Reshaping an antibody against ParE

The target is the plasmid stabilization system protein ParE: MEIKWNKLAVKQLLDAIQYLEDNELFAYAEKIEKEILSKIKSLPKTSQIYQLDRLKKKNNGDFHAFEVDRYRISYRKMPKEIRILRIRHSSRRPFTR

The starting antibody Fv, with its heavy (HC) and light (LC) chains each numbered sequentially, is: VH: EVQLLESGGGLVQPGGSLRLSCAASGFTFDDYAMSWVRQAPGKGLEWVSAIYPGIDVTYYADSVKGRFTISRDNSKNTLYLQMNSLRAEDTAVYYCARRDPGLAGAFSLWGRGTLVTVSS VL: QSVLTQPPSVSAAPGQKVTISCSGSSSKIAKRPISWYQQLPGTAPKLLIYDNSKRPSGIPDRFSGSKSGTSATLGITGLQTGDEADYYCGTADLSKGRMVFGGGTKLTVL

In silico complex, binder last:
Amino acid sequence: MEIKWNKLAVKQLLDAIQYLEDNELFAYAEKIEKEILSKIKSLPKTSQIYQLDRLKKKNNGDFHAFEVDRYRISYRKMPKEIRILRIRHSSRRPFTR
Amino acid sequence: EVQLLESGGGLVQPGGSLRLSCAASGFTFDDYAMSWVRQAPGKGLEWVSAIYPGIDVTYYADSVKGRFTISRDNSKNTLYLQMNSLRAEDTAVYYCARRDPGLAGAFSLWGRGTLVTVSS
Amino acid sequence: QSVLTQPPSVSAAPGQKVTISCSGSSSKIAKRPISWYQQLPGTAPKLLIYDNSKRPSGIPDRFSGSKSGTSATLGITGLQTGDEADYYCGTADLSKGRMVFGGGTKLTVL
Repeated sequence: MEIKWNKLAVKQLLDAIQYLEDNELFAYAEKIEKEILSKIKSLPKTSQIYQLDRLKKKNNGDFHAFEVDRYRISYRKMPKEIRILRIRHSSRRPFTR
Repeated sequence: EVQLLESGGGLVQPGGSLRLSCAASGFTFDDYAMSWVRQAPGKGLEWVSAIYPGIDVTYYADSVKGRFTISRDNSKNTLYLQMNSLRAEDTAVYYCARRDPGLAGAFSLWGRGTLVTVSS
Repeated sequence: QSVLTQPPSVSAAPGQKVTISCSGSSSKIAKRPISWYQQLPGTAPKLLIYDNSKRPSGIPDRFSGSKSGTSATLGITGLQTGDEADYYCGTADLSKGRMVFGGGTKLTVL
């Protein structure tokens, strides 16, 4: 099972880290980088833990998401690959989980 | 045993090319961001380049952009630095260094270095 | 031009205490966590202090670090002749994957 990244998701990760560092949140930036990358690396082994991405329109059961603190990571699980689609600062709604 | 070992240094003329390797052992290489750091004779440490773990994202010091290319082969636990259009000021000992998670970006593990001399 | 400024040299006798300063000229870089590295003659750098004041396993407590504002200090007590080395401060810029080093301080133990 191979992990691949959309160019948008790569950019979103780096933009998130830059935003945090520009606001002098250095320890938090390191924590977020580490946890996001670690959880993504573990996806082939732990995909049963994460729920379907209920925010994804037309989800055929392939689309999943998890959160690291306030960041939502969306991915698509396919037979030979896991593709990281986007990483966004989540806006929690009281009743969406 | 946890270690990094650089190789590929040597004498090269200005304008030439050289490829450095850094062999990693004793740890899960794929998990770590890796950097090249150089030190000119009698001078201080200068960060050169870095590569992320798990994604193909690379960074370069302004002094080497467009001339140097960092890469990694996780199946061989090896970090590379391709150096093109070499200049006399690139003469240095080149170290590979591992950035450990949770150390505020510090380099916890260093190789012993390989000498690159750029001279006519 | 160095973002992190260190004295070029310091000296003290065996058994004494010495401090090495590291100060930032740019507030963006200088506010970041500081790490310290020891480079013994003819060897690679070794991490002494990370996150301003924390010691990795195996580093004796006679090495200490502190930071106040944009200035950091490495302290070494109980100086030994084996402490004669170059000492570098550094700070990471995670969004650009880079490390910025100070110019280094040569410690002589007389």

Every structure and every change in binding here comes from prediction, not measurement.

In the first step, variant HC D31Y is predicted to behave as a severely compromised binder next to the baseline, the best design so far. In CDR-H1, the aspartate forms a salt bridge with ParE K41. Tyrosine cannot supply that negative charge, which may be why the variant has no reliable placement on the target.

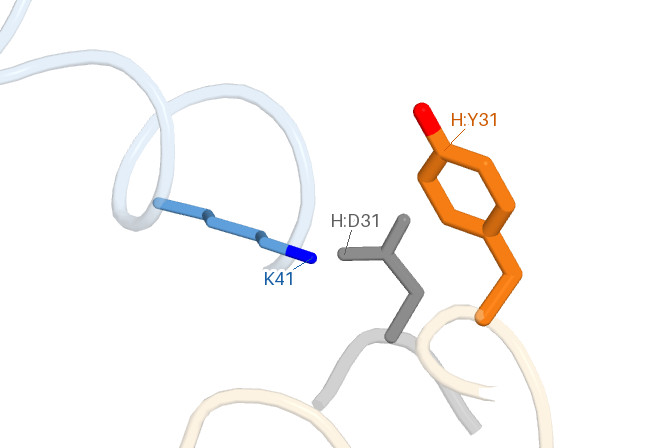
HC D31Y beside ParE K41, with the old side chain gray, the new one orange and target residues blue. In every panel, a dashed line is a polar contact in that particular model; the text follows the consensus of the predictions, so the two can differ.

Next comes HC R99I + LC R32K + LC S95A. Predicted verdict: a greatly impaired binder. The HC and LC arginines pair with ParE E33 and E21, respectively, while LC S95 hydrogen bonds to E21 and rests against ParE I17 and Q18. Disturbing these polar contacts could be costly, but the variant's pose is uncertain and no single replacement can be blamed.

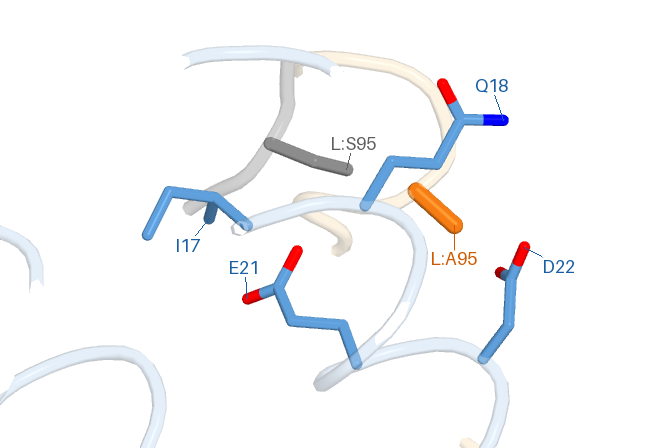
LC S95A overlaid on the baseline pose, near ParE I17, Q18 and E21.

Engineered into the baseline, HC P101K is expected to loosen binding sharply. This CDR-H3 proline lies against ParE K34. No dependable complex emerges, but lysine plausibly makes the loop floppier while bringing positive charges together.

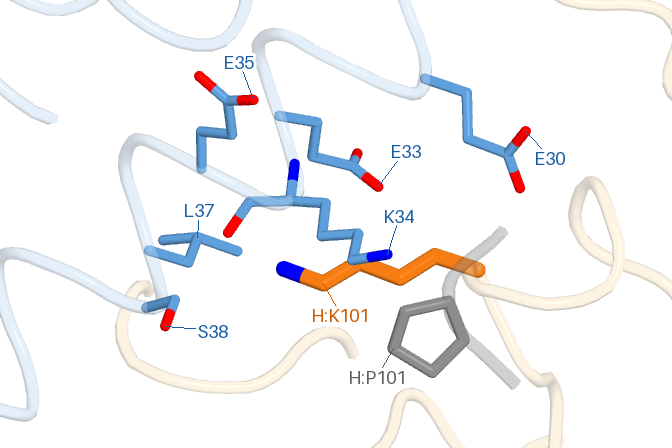
HC P101K overlaid on the baseline pose, near ParE E33, K34 and L37.

Variant HC D30N + HC G105I + LC P33I is modelled as a far poorer binder. Originally, HC D30 grazes ParE K41, the HC G105 backbone hydrogen bonds to ParE E30, and LC P33 meets ParE F26. Branched isoleucines may crowd or reshape these loops, though without a trustworthy pose the cause stays open.

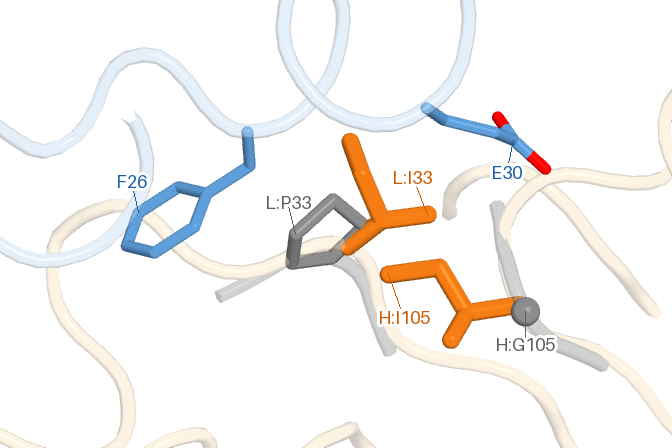
LC P33I and HC G105I overlaid on the baseline pose, with ParE F26 and E30.

For HC D31R, the computed verdict is much weaker binding. Arginine puts a positive charge where aspartate pairs with ParE K41. Attraction probably turns into repulsion, although the variant cannot be placed with confidence.

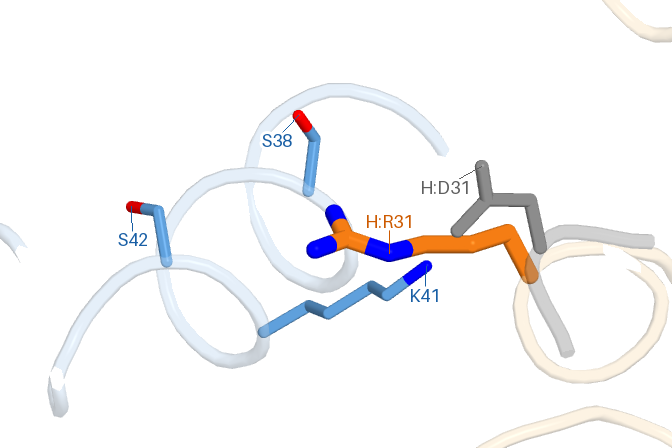
HC D31R overlaid on the baseline pose, near ParE S38, K41 and S42.

Introducing HC R99F + LC R32F + LC S95L greatly loosens predicted binding and leaves the pose unresolved. Side chains that bond to ParE E33 and E21 all become hydrophobic. Together, the replacements may leave those glutamates covered but without polar partners.

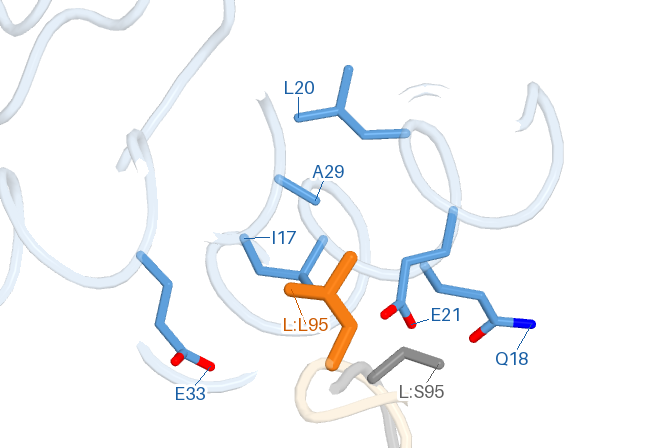
LC S95L overlaid on the baseline pose, near ParE I17, Q18 and E21.

Variant HC P53K + HC I55R + HC A104V is predicted to be badly compromised. In CDR-H2, P53 and I55 sit against ParE L37 and W5, while the HC A104 backbone bonds to ParE E30. Long, charged side chains seem ill suited to the hydrophobic patch, but no clear pose emerges and the valine could also contribute.

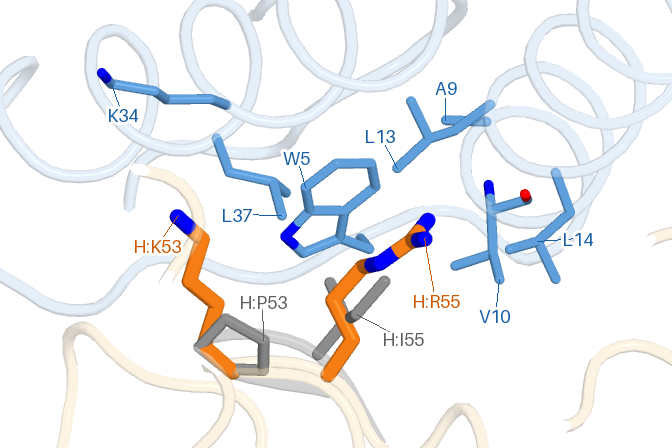
HC I55R and HC P53K overlaid on the baseline pose, near ParE W5, V10 and L37.

The next entry is HC D31F. Predicted verdict: heavily impaired, with no settled pose. Phenylalanine, like tyrosine and arginine, cannot form the salt bridge to ParE K41. That shared loss is the simplest explanation for all three results.

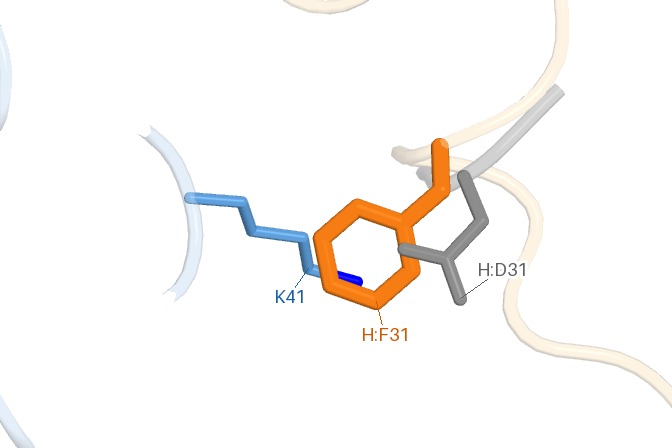
HC D31F overlaid on the baseline pose, beside ParE K41.

Built into the baseline, HC T28N roughly preserves predicted binding. This CDR-H1 threonine only brushes ParE K41, and asparagine makes no lasting contact, so little seems to be at stake. The starting design remains the baseline.

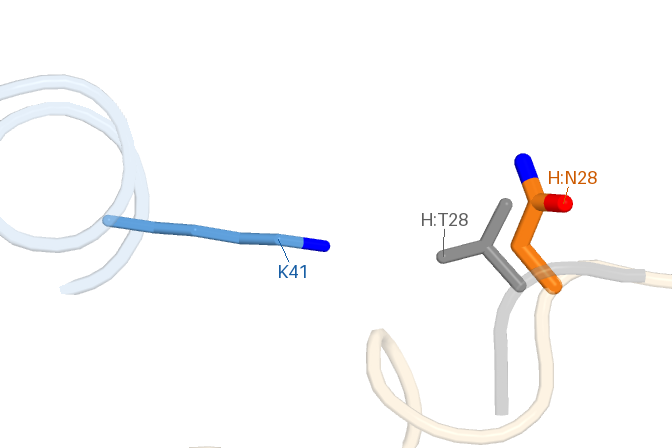
HC T28N near ParE K41.

Variant LC D93S is predicted to behave as a greatly improved binder. The CDR-L3 aspartate holds a negative charge close to ParE E21, whereas neutral serine just skims that glutamate. The likely benefit is relief from repulsion, which needs no new bond to pay off. This replacement joins the baseline.

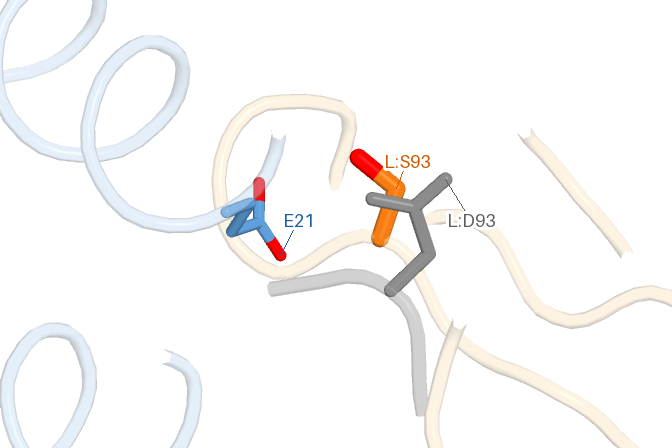
LC D93S beside ParE E21.

For HC Y59I, the modelled verdict is impaired binding. The CDR-H2 tyrosine lightly touches ParE L14, and isoleucine makes no steady contact. Nearby, HC Y52 loses its packing and hydrogen bond with ParE E33, though LC S93 gains a hydrogen bond to ParE E21. HC Y59 may help position its neighbours, and it stays.

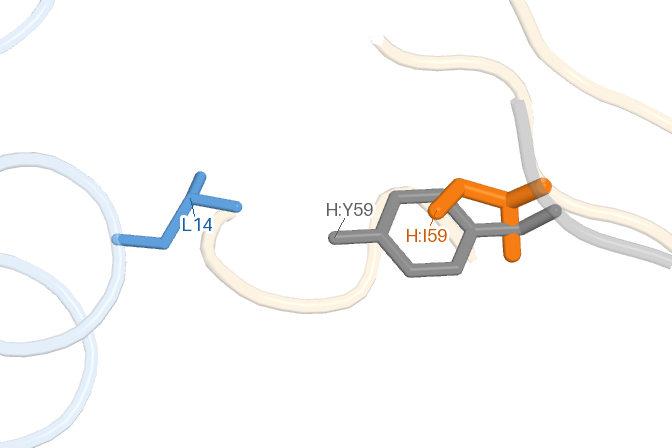
HC Y59I near ParE L14.

Added to the baseline, LC A30E + LC S95A + LC G97L is expected to tighten binding. LC A95 gives up serine's side-chain hydrogen bond to ParE E21 but keeps the backbone bond and the packing against ParE I17 and Q18. LC E30 only grazes ParE E24, and LC L97, like the glycine before it, has no steady target contact.

Elsewhere, HC D30 gains a salt bridge to ParE K41, and LC L94 settles against ParE F26 as LC R32 leaves it. Hydrogen bonds from HC Y52 to ParE E33 and from the HC L103 backbone to ParE E30 disappear. The benefit may come from this broader resettling, and no one replacement can claim it. All three are carried forward.

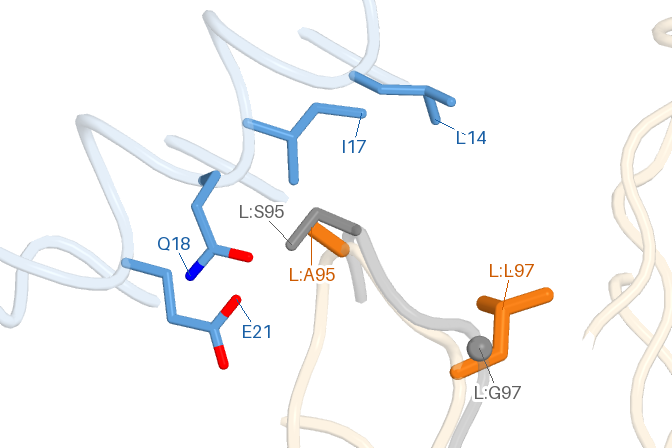
LC S95A and LC G97L with ParE L14, I17, Q18 and E21.

Variant HC G54P is computed to be a weaker binder and is dropped. The CDR-H2 glycine scarcely reaches ParE W5, while proline presses against ParE L37. Its neighbours gain contacts too, but HC Y52 and V57 leave ParE L14, and HC D30 loses its bridge to ParE K41. Proline's rigid backbone may shift the loop at a net cost.

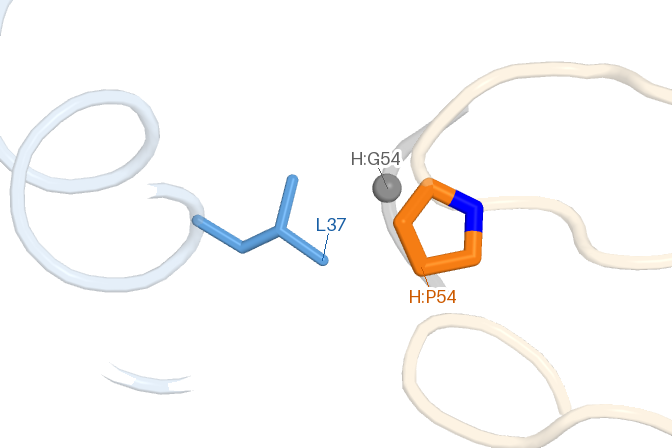
HC G54P beside ParE L37.

Next is HC D30L + HC G102A + HC G105L. Predicted verdict: severely impaired. The HC D30 bridge to ParE K41 goes, as do the backbone bonds from HC positions 102, 104 and 105 to ParE E30. HC L105 now leans on that glutamate, and the proline contacts with ParE K34 and F26 are lost. Larger side chains may distort CDR-H3, though their effect cannot be separated from the missing bridge.

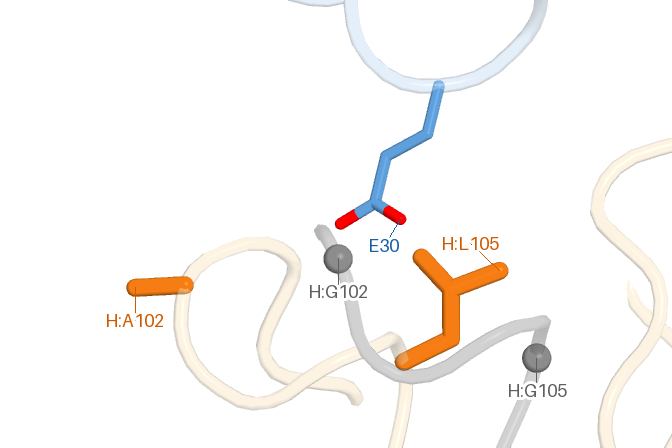
HC G105L and HC G102A around ParE E30.

Engineered into the baseline, LC L94S is predicted to loosen binding drastically. The CDR-L3 leucine nestles against ParE E21 and F26. Serine keeps the backbone bond to E21 and adds a hydrogen bond to ParE E33, but that packing vanishes, and HC G102 and A104 release ParE E30. Leucine's nonpolar bulk apparently helps seat both chains.

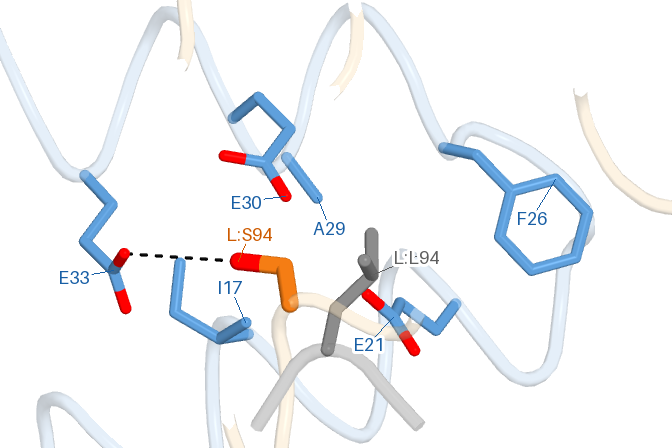
LC L94S among ParE E21, F26, E30 and E33.

Variant HC L103H is modelled as about equivalent to the baseline and is not adopted. Leucine and histidine each make only glancing contact with ParE E30, which suggests that this CDR-H3 side chain contributes little.

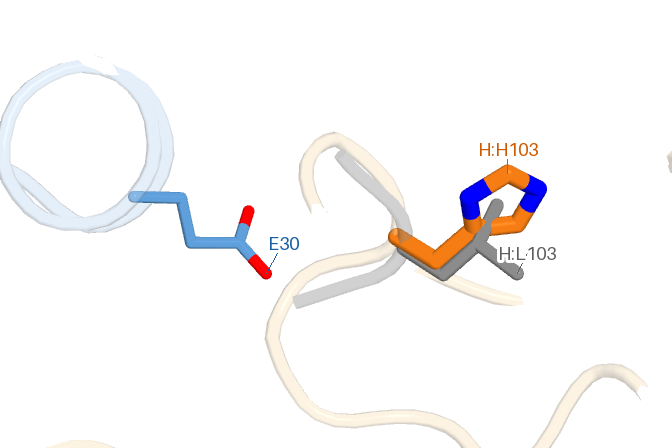
HC L103H near ParE E30.

For HC A104Y, the predicted verdict is a roughly equivalent binder. Tyrosine keeps the backbone bond to ParE E30 and adds packing against ParE F26 and A27. The contacts do not explain why this brings no gain, and the baseline keeps alanine.

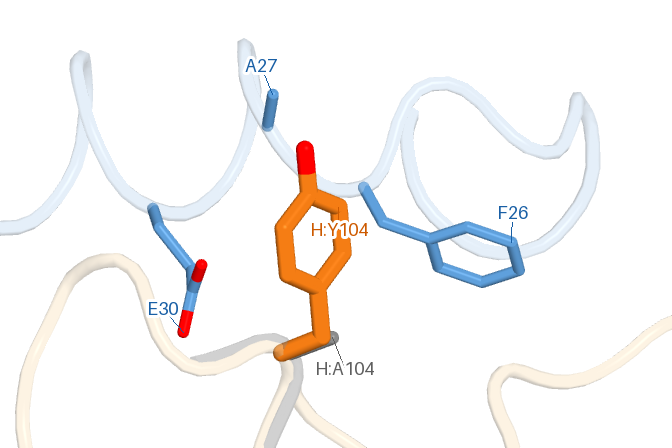
HC A104Y with ParE F26, A27 and E30.

The best design carries LC A30E + LC D93S + LC S95A + LC G97L and is predicted to bind far better than the start, with a confidently modelled interface: VH: EVQLLESGGGLVQPGGSLRLSCAASGFTFDDYAMSWVRQAPGKGLEWVSAIYPGIDVTYYADSVKGRFTISRDNSKNTLYLQMNSLRAEDTAVYYCARRDPGLAGAFSLWGRGTLVTVSS VL: QSVLTQPPSVSAAPGQKVTISCSGSSSKIEKRPISWYQQLPGTAPKLLIYDNSKRPSGIPDRFSGSKSGTSATLGITGLQTGDEADYYCGTASLAKLRMVFGGGTKLTVL

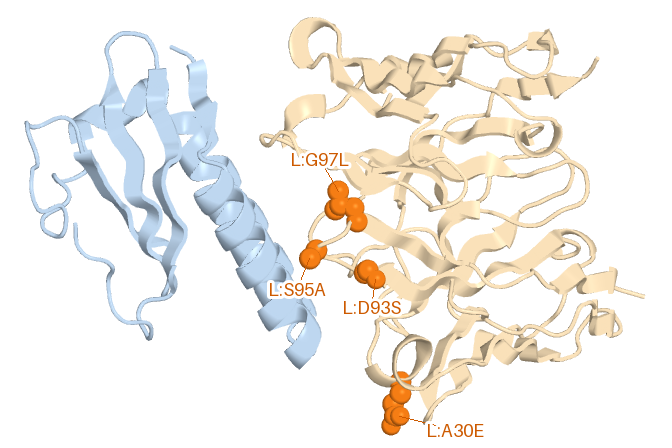
The final complex, with ParE pale blue, the antibody pale orange and side chains that differ from the start as orange spheres.

The predictions favor a binder that matches the charges on this mostly helical face. That means aspartate at HC 31, joined by HC D30, opposite ParE K41. Near ParE E21, it means a positive LC R32 and a neutral residue such as serine at LC 93. ParE E30 is held by the backbone of HC G102, A104 and G105. The glycines and HC P101 look worth keeping, while HC 103 tolerates histidine and HC 104 tyrosine.

They also favor nonpolar packing, most clearly LC L94 against ParE F26. LC P33 shares that patch, a small LC A95 fits against ParE I17 and Q18, HC I55 covers ParE W5, and HC Y52 and V57 cover ParE L14. In CDR-H2, glycine at 54 and tyrosine at 59 are preferred to the alternatives tried. The things to avoid are like charges close together, lost partners for the target's charged residues, and new contacts bought by unseating existing ones.